# Nanobody side chains at the surface of YgiN

The target was the quinol monooxygenase YgiN from Cytophagales, possibly a single domain of that protein. Its binding site combined a helical surface with neighbouring strands and a loop.

Target sequence: MKTVKVTYKVSSNFAVQNMDNIKAFIEDIKKMNDPAIRYVSYLGSDKQTFTHIASFENDEAQKRFLSLPSFKSFQVKRDESGLEIGQDIDELSLVAATYKLFD

Starting nanobody: EVQLVESGGGLVEAGGSLRLSCVASGLKFDPYSMAWFRQVPGQEREFVSHIRVRDGKTYYADSVKGRFTISRDNAKNAMYLQMNELKPDDTAVYYCAAVLGYVGDYVYAEVVNFWGQGTQVTVSS

Co-folded model of the target and the binder:
């Protein structure tokens, strides 16, 4: 199992488009109906900072996600918009949860 | 627009060395990692090496470990592959690649966001 947190800040004029791009690739994740992928995206109170938390049961699940055309398109559009703060990517270790993430 | 341009390929005798360069333009992207792949005609692109942009940590395919060294110059937005002890089996087109998302030790070609045009390396016996 692998959990990754991604945080970045977009310009205020790109925030709505970034949310729409996120919704598009999330719909594709939903269509995959893949129990080995957990994904959530949050918008910060400044309306510009996004935090994504993704968990993958195995490397194959991560590969299937990262290769999605809509996710790749989102990545390119986000970066081309001119990030105010570049992405900070951190691999997280699970300490505890009130529910099973997988199984 | 992001462009990756490789250079430094050529013909070299077995046991020799080459240094490949990749220059990235379009500094609007924020890659997690930069990578080298290679391809022999009729085969899929093979992972060679990658370097994590944030801290410079390096990773190598087993077939090149100890012989190849990847490095990066952040100021020039350039990446290099020093190839020593070259073998005929190293003959391929070498591609620079950029990966925007998190990857571990190995990079699958399917997750690559940007590719260069490639540079030919030919190792004669």
């Amino acid at each position: 199992m692998k959990t990754v947190k991604v945080t970045y800040k977009v310009s205020s004029n790109f925030a709505v488009q970034n949310m729409d791009n996120i919704k598009a690739f999330i719909e594709d994740i939903k269509k995959m109906n893949d129990p080995a992928i957990r994904y959530v995206s949050y918008l910060g109170s400044d309306k510009q900072t996004f935090t994504h938390i993704a968990s993958f049961e195995n490397d194959e699940a991560q590969k299937r996600f990262l290769s999605l055309p809509s996710f790749k398109s989102f990545q390119v559009k986000r970066d081309e918009s001119g990030l105010e703060i570049g992405q900070d990517i951190d691999e997280l270790s699970l300490v505890a949860a009130t529910y099973k993430l997988f199984d | 627009e992001v462009q990756l341009v490789e250079s430094g390929g050529g013909l070299v005798e077995a046991g020799g060395s080459l240094r490949l360069s990749c220059v990235a333009s379009g500094l609007k992207f924020d890659p997690y990692s930069m990578a080298w792949f290679r391809q022999v005609p009729g085969q899929e692109r093979e992972f060679v090496s990658h370097i994590r942009v944030r801290d410079g940590k390096t990773y190598y395919a087993d077939s090149v470990k100890g012989r190849f060294t990847i490095s990066r110059d952040n100021a020039k937005n350039a990446m290099y592959l020093q190839m020593n002890e070259l073998k005929p089996d190293d003959t391929a087109v070498y591609y620079c690649a950029a990966v925007l998302g998190y990857v571990g030790d190995y990079v699958y070609a399917e997750v690559v966001n940007f590719w260069g045009q490639g540079t030919q390396v030919t190792v004669s016996s």

Residues are numbered sequentially along each chain, not by an antibody scheme. All structures and binding outcomes here were predicted from modelled complexes, not measured.

The nanobody's CDR3 loop lay against the target's helical residues Lys63, Leu66, Lys72 and Gln75 and reached its strand residues Val4, Ile89 and Glu91. CDR1 met the target's Glu80, Gln87 and Ile89, while Arg54 of CDR2 paired with its Asp88. Each candidate carried changes to the nanobody and was compared with the template, the best design up to that point.

## Tyr108Arg

Tyr108Arg ranked far below the template. Tyrosine had packed against the target's Lys63, whereas arginine left no reliable model of the complex. Placing a positive charge beside that lysine was probably unfavourable.

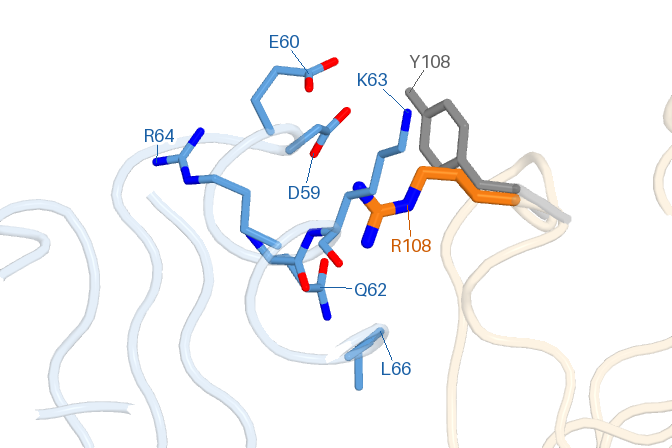
Tyr108Arg overlaid on the template's pose near target Asp59 and Lys63, with the old side chain gray, the new orange and target residues blue. In every panel, a dashed line is a polar contact in that particular model; a bond that most other predictions lack is treated as absent in the text.

## Asp30Ala

With Asp30Ala, the ranking held level and the template stayed. Hydrogen bonds to the target's Gln87 disappeared, while the binder's Phe29 settled against target Gly86. Those bonds seemed dispensable or easily compensated.

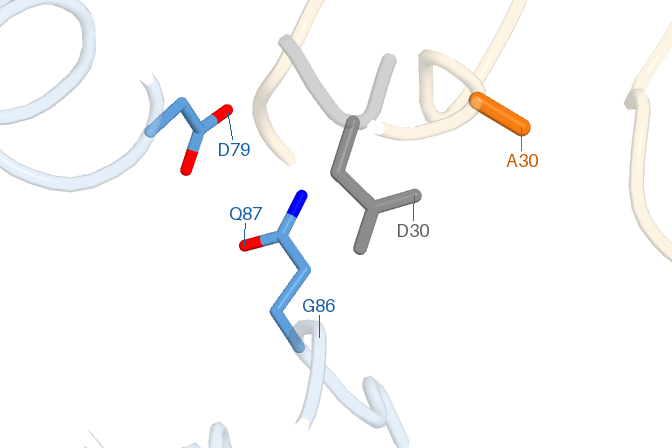
Asp30Ala with target Gly86 and Gln87.

## Pro31His + Val112Asp

Pro31His + Val112Asp ranked much lower, and the binding geometry became uncertain. Pro31 had made no consistent contact, while Val112 had hydrogen-bonded through its backbone to the target's Lys72. Either change might have disturbed its loop.

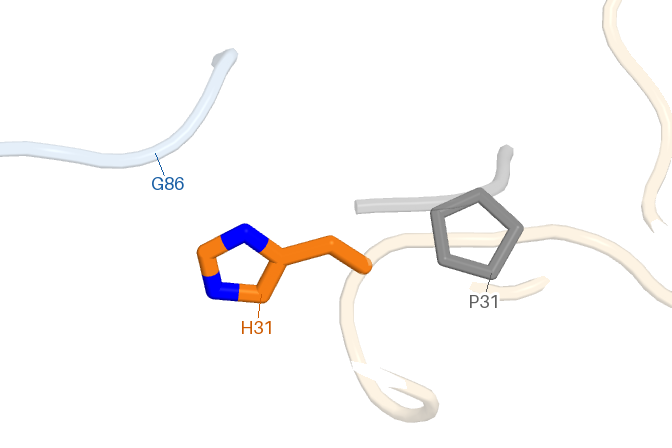
Pro31His overlaid on the template's pose near target Gly86.

## Phe29Ser

Phe29Ser was predicted to strengthen binding and became the template. Phenylalanine had only grazed the target's Asp79, but serine hydrogen-bonded to it. A small residue apparently suited this acidic neighbour better than a large ring, even though the binder's Tyr102 stopped packing against target Glu91.

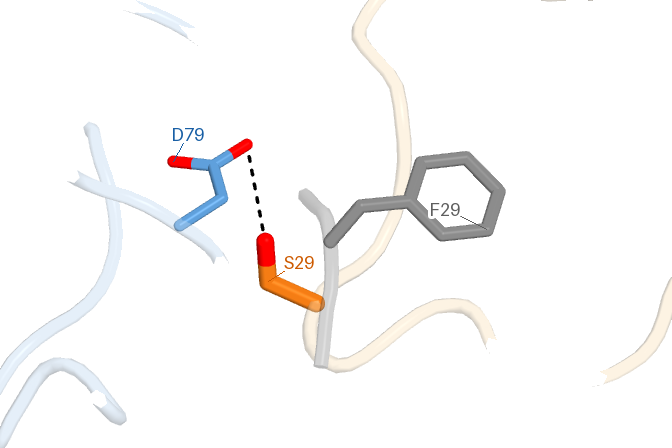
Phe29Ser with target Asp79.

## Tyr32Ile + Gly101Asn

Tyr32Ile + Gly101Asn ranked lower. Isoleucine retained the contact with target Ile89 and added Gln87, while asparagine reached target Leu66 and Phe71. Burying a polar amide against those nonpolar residues may have been costly, and the binder's Ser29 and Arg54 also lost hydrogen bonds.

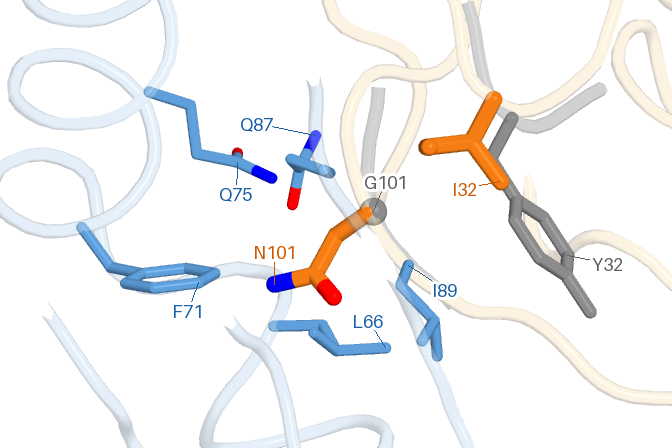
Tyr32Ile + Gly101Asn with target Leu66, Phe71, Gln87 and Ile89.

## Tyr108Phe + Val111Ala

Tyr108Phe + Val111Ala ranked higher, and both changes were carried forward. Without its hydroxyl, the ring packed against the target's Asp59 and Gln62 as well as Lys63. Alanine only brushed target Leu66, where valine had packed, and the binder's Glu110 gained contact with Lys63. Together the smaller residues may have seated CDR3 better. Ser29 lost its hydrogen bond, suggesting that bond was not essential.

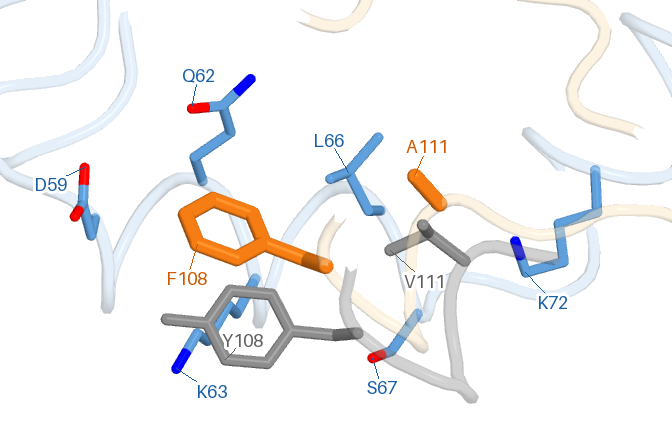
Tyr108Phe + Val111Ala with target Asp59, Gln62, Lys63 and Leu66.

## Glu110Asp

Glu110Asp was predicted to weaken binding. Aspartate preserved the packing against target Lys63 and the backbone bond to Lys72, and even added a hydrogen bond to Ser67. These contacts did not explain the decline.

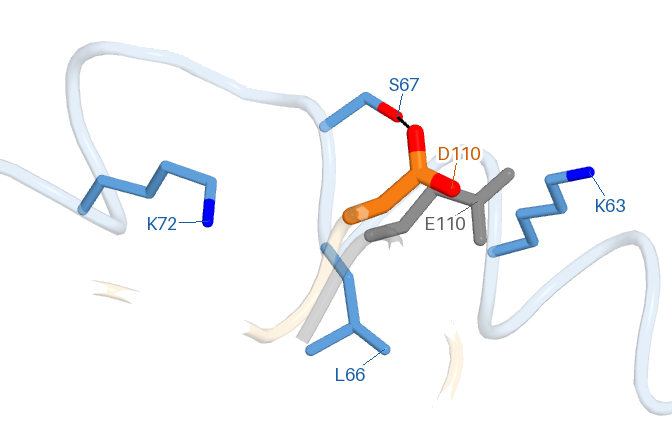
Glu110Asp with target Lys63, Ser67 and Lys72.

## Asn113Glu

Asn113Glu fell far down the ranking. Asparagine had hydrogen-bonded to the target's Gln75, whereas glutamate rested against Val76. Trading a polar partnership for a charge beside a nonpolar side chain was a likely cause.

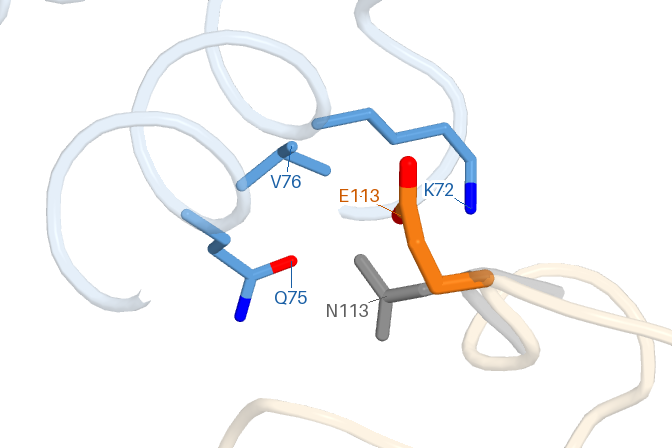
Asn113Glu with target Gln75 and Val76.

## Leu100Ser + Val112Glu

Leu100Ser + Val112Glu ranked much lower and gave no dependable binding geometry. Serine removed the nonpolar bulk that had covered target Gln75 and Val76. An acid had again replaced Val112, although its own effect could not be separated.

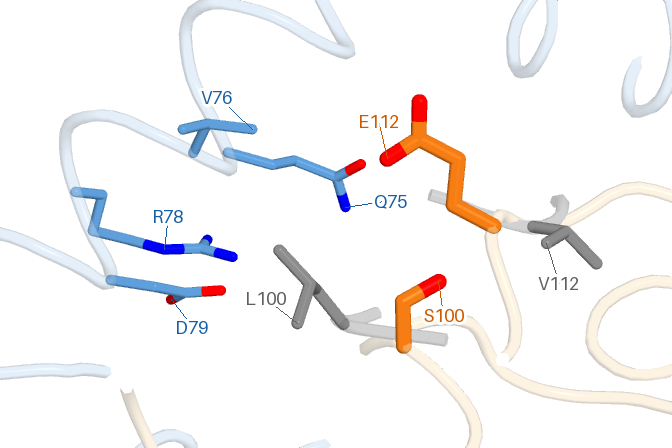
Leu100Ser + Val112Glu with target Gln75 and Val76.

## Tyr102Trp

Tyr102Trp left predicted binding essentially unchanged and was not adopted. Tryptophan kept the packing against target Val4 and Ile89 and spread onto Lys2 and Glu91, but lost tyrosine's hydrogen bond to Glu91. Extra ring area brought no evident net benefit.

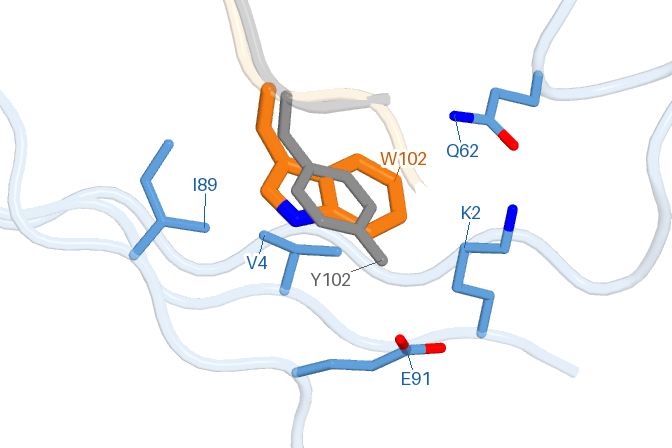
Tyr102Trp with target Lys2, Val4, Ile89 and Glu91.

## Glu110Ser

A lower rank followed Glu110Ser. The backbone bond to target Lys72 survived, but packing against Lys63 did not. Since aspartate had also ranked lower, this lysine-flanked position seemed to favour glutamate's combination of reach and negative charge.

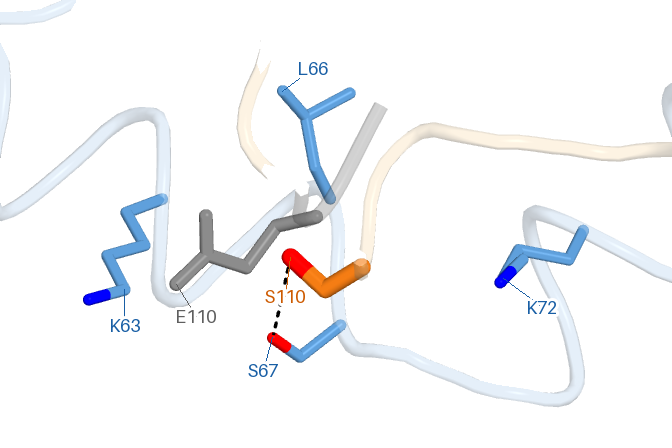
Glu110Ser with target Lys63 and Lys72.

## Lys28Thr + Tyr102Phe

Lys28Thr + Tyr102Phe ranked alongside the template, which was retained. Threonine packed against target Glu80 as lysine had. Phenylalanine covered target Val4, Ile89 and Glu91 without a hydrogen bond, again suggesting that tyrosine's hydroxyl mattered little.

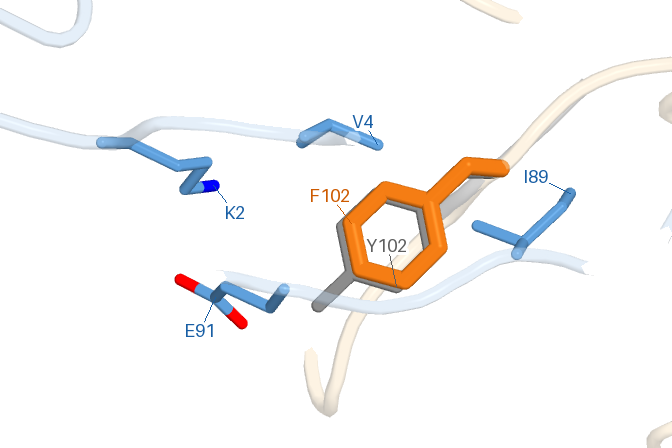
Tyr102Phe with target Val4, Ile89 and Glu91.

## Gly101Tyr + Ala111Val

Gly101Tyr + Ala111Val was predicted to weaken binding greatly. Where glycine had hardly met the target, tyrosine pushed against its Val4, Val6, Phe65, Leu66 and Phe71. Valine regained target Leu66, but the binder's Leu100 left target Val76. Despite the nonpolar contacts, added bulk may have displaced the loop.

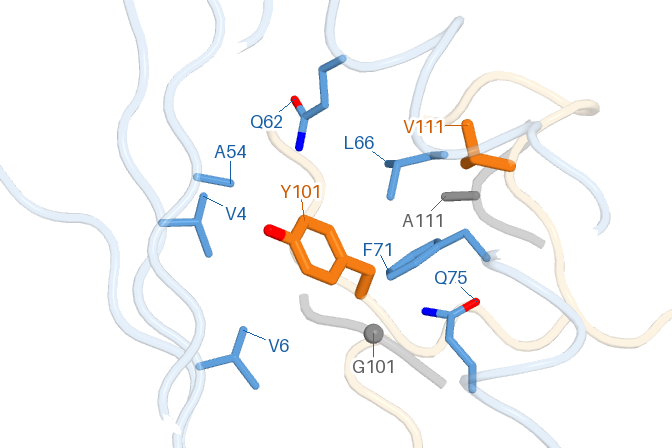
Gly101Tyr + Ala111Val with target Val4, Val6, Leu66 and Phe71.

## Leu100Thr + Asn113Tyr

Leu100Thr + Asn113Tyr ranked far lower. Threonine kept the backbone bond to target Gln87 but gave up leucine's packing against Gln75 and Val76. Tyrosine packed against that pair and hydrogen-bonded to their backbone, which apparently could not replace the original leucine and asparagine arrangement.

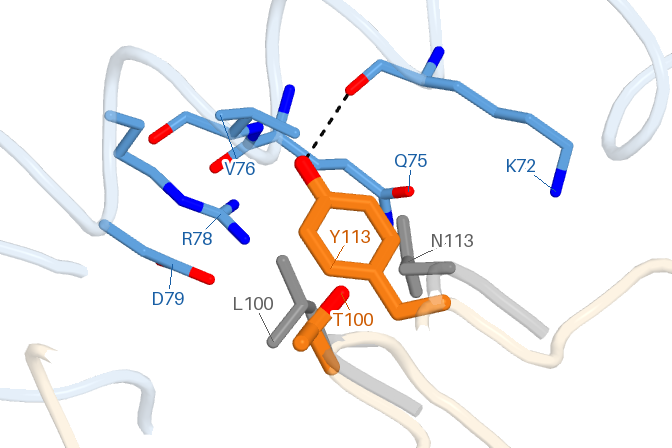
Leu100Thr + Asn113Tyr with target Gln75 and Val76.

## Tyr102Phe + Glu110Asp

Tyr102Phe + Glu110Asp ranked below the template. Phenylalanine again lacked the hydrogen bond to target Glu91, while aspartate bonded to target Ser67 and this time left Lys63. Glu110Asp alone had caused a similar drop, making it the likelier source.

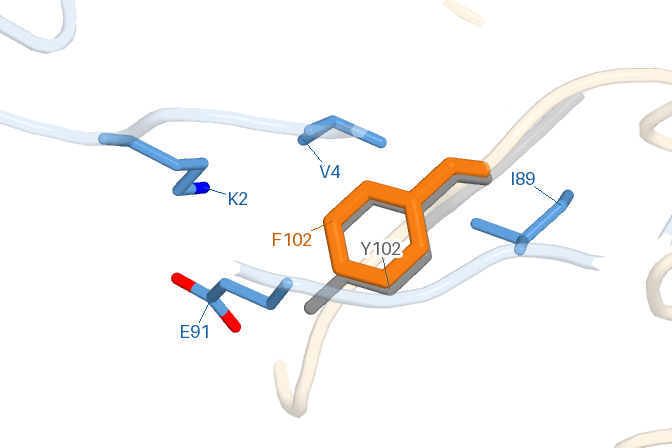
Tyr102Phe with target Val4, Ile89 and Glu91.

## Ser29Ala + Tyr102Asn

Ser29Ala + Tyr102Asn was predicted to strengthen binding and became the template. Alanine packed against target Asp79, which serine had by then only skimmed. Asparagine largely withdrew from the target's strands, and the binder's Val103 took over their Val4, Ile89 and Glu91. Valine may have fitted this partly nonpolar patch better than a ring, though neither change was tested alone.

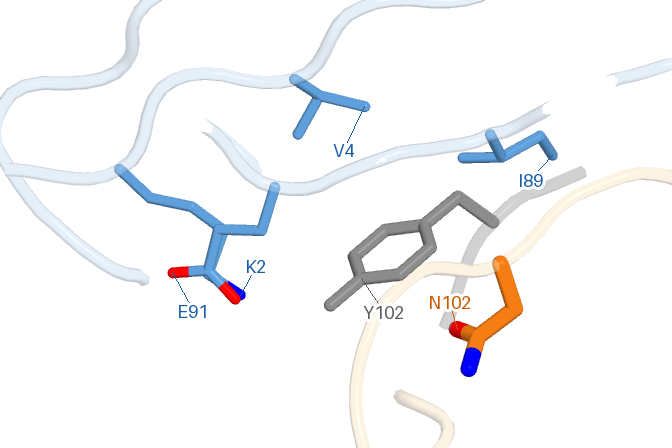
Tyr102Asn with target Val4, Ile89 and Glu91.

## Phe108Asp + Phe114Met

Phe108Asp + Phe114Met ranked much lower. Aspartate formed a salt bridge with target Lys63 but lost the ring's contacts with Asp59 and Gln62, and methionine lost target Val76. The nanobody shifted, and its Val103 left target Val4 and Ile89. Charge pairing seemed a poor substitute for the lost aromatic packing.

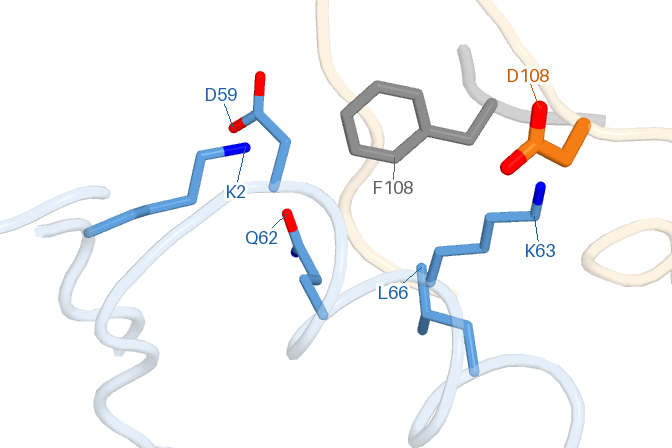
Phe108Asp with target Asp59, Gln62 and Lys63.

## Tyr32Arg + Leu100Val

Weaker binding was predicted for Tyr32Arg + Leu100Val. Arginine still lay against target Ile89, but the shorter valine lost target Val76 and the backbone bond to Arg78. The binder's Asn102 also displaced Val103 from the strands, a probably unfavourable exchange of nonpolar for polar packing.

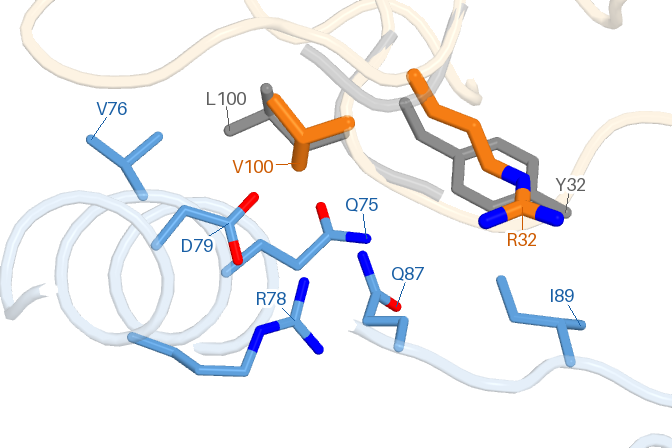
Tyr32Arg + Leu100Val with target Val76, Arg78 and Ile89.

## Tyr32Gly + Phe108Tyr

Tyr32Gly + Phe108Tyr ranked far below the template. Glycine abandoned target Ile89, while Tyr108 kept the ring's packing and added a hydrogen bond to target Asp59. The binder's Val103 lost target Val4 and Ile89, and Leu100 lost its bond to target Arg78, suggesting a wider loosening of the interface.

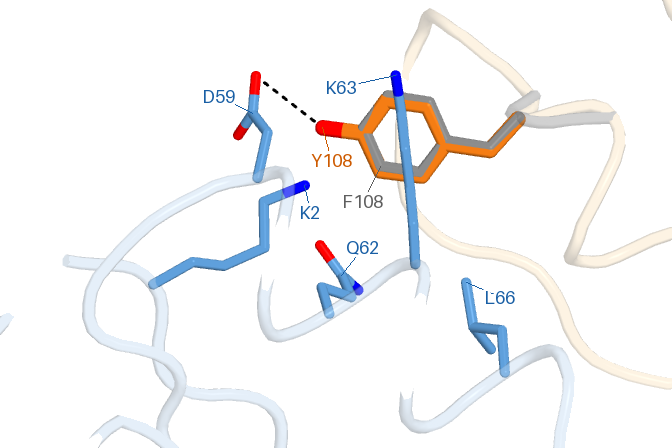
Phe108Tyr with target Asp59, Gln62 and Lys63.

## The resulting design

The best design came from the Ser29Ala + Tyr102Asn candidate. It differed from the start by Phe29Ala + Tyr102Asn + Tyr108Phe + Val111Ala, ranked far higher and had a confidently predicted interface.

Final nanobody: EVQLVESGGGLVEAGGSLRLSCVASGLKADPYSMAWFRQVPGQEREFVSHIRVRDGKTYYADSVKGRFTISRDNAKNAMYLQMNELKPDDTAVYYCAAVLGNVGDYVFAEAVNFWGQGTQVTVSS

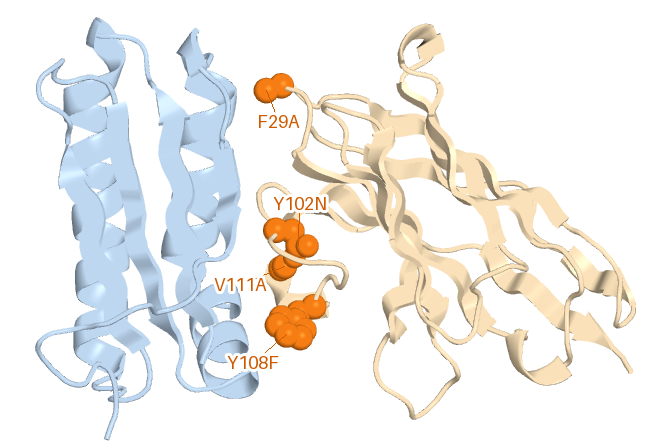
The final complex, with the target pale blue, the nanobody pale orange and the changed side chains as orange spheres.

## What the predictions favoured

CDR3 carried most of the interface. Along the target's helices, the predictions favoured a phenylalanine at binder position 108 against Asp59, Gln62 and Lys63, a glutamate at 110 beside Lys63, and a small alanine at 111 near Leu66. The binder's Leu100, Asn113 and Phe114 supplied nonpolar packing and an amide partner for target Gln75 and Val76, while its backbone bonded to target Lys72, Arg78 and Gln87.

On the strands, target Val4 and Ile89 were well served by the binder's Val103, with Tyr32 also covering Ile89 and no ring needed at 102. Target Asp79 suited a small residue at binder position 29.

The predictions disfavoured charge at binder position 108, acids at 112 or 113, smaller residues at 100 or 110, side chains at 101 and loss of Tyr32, although several of these appeared only in paired changes. Additional contacts or hydrogen bonds did not by themselves raise a candidate's rank.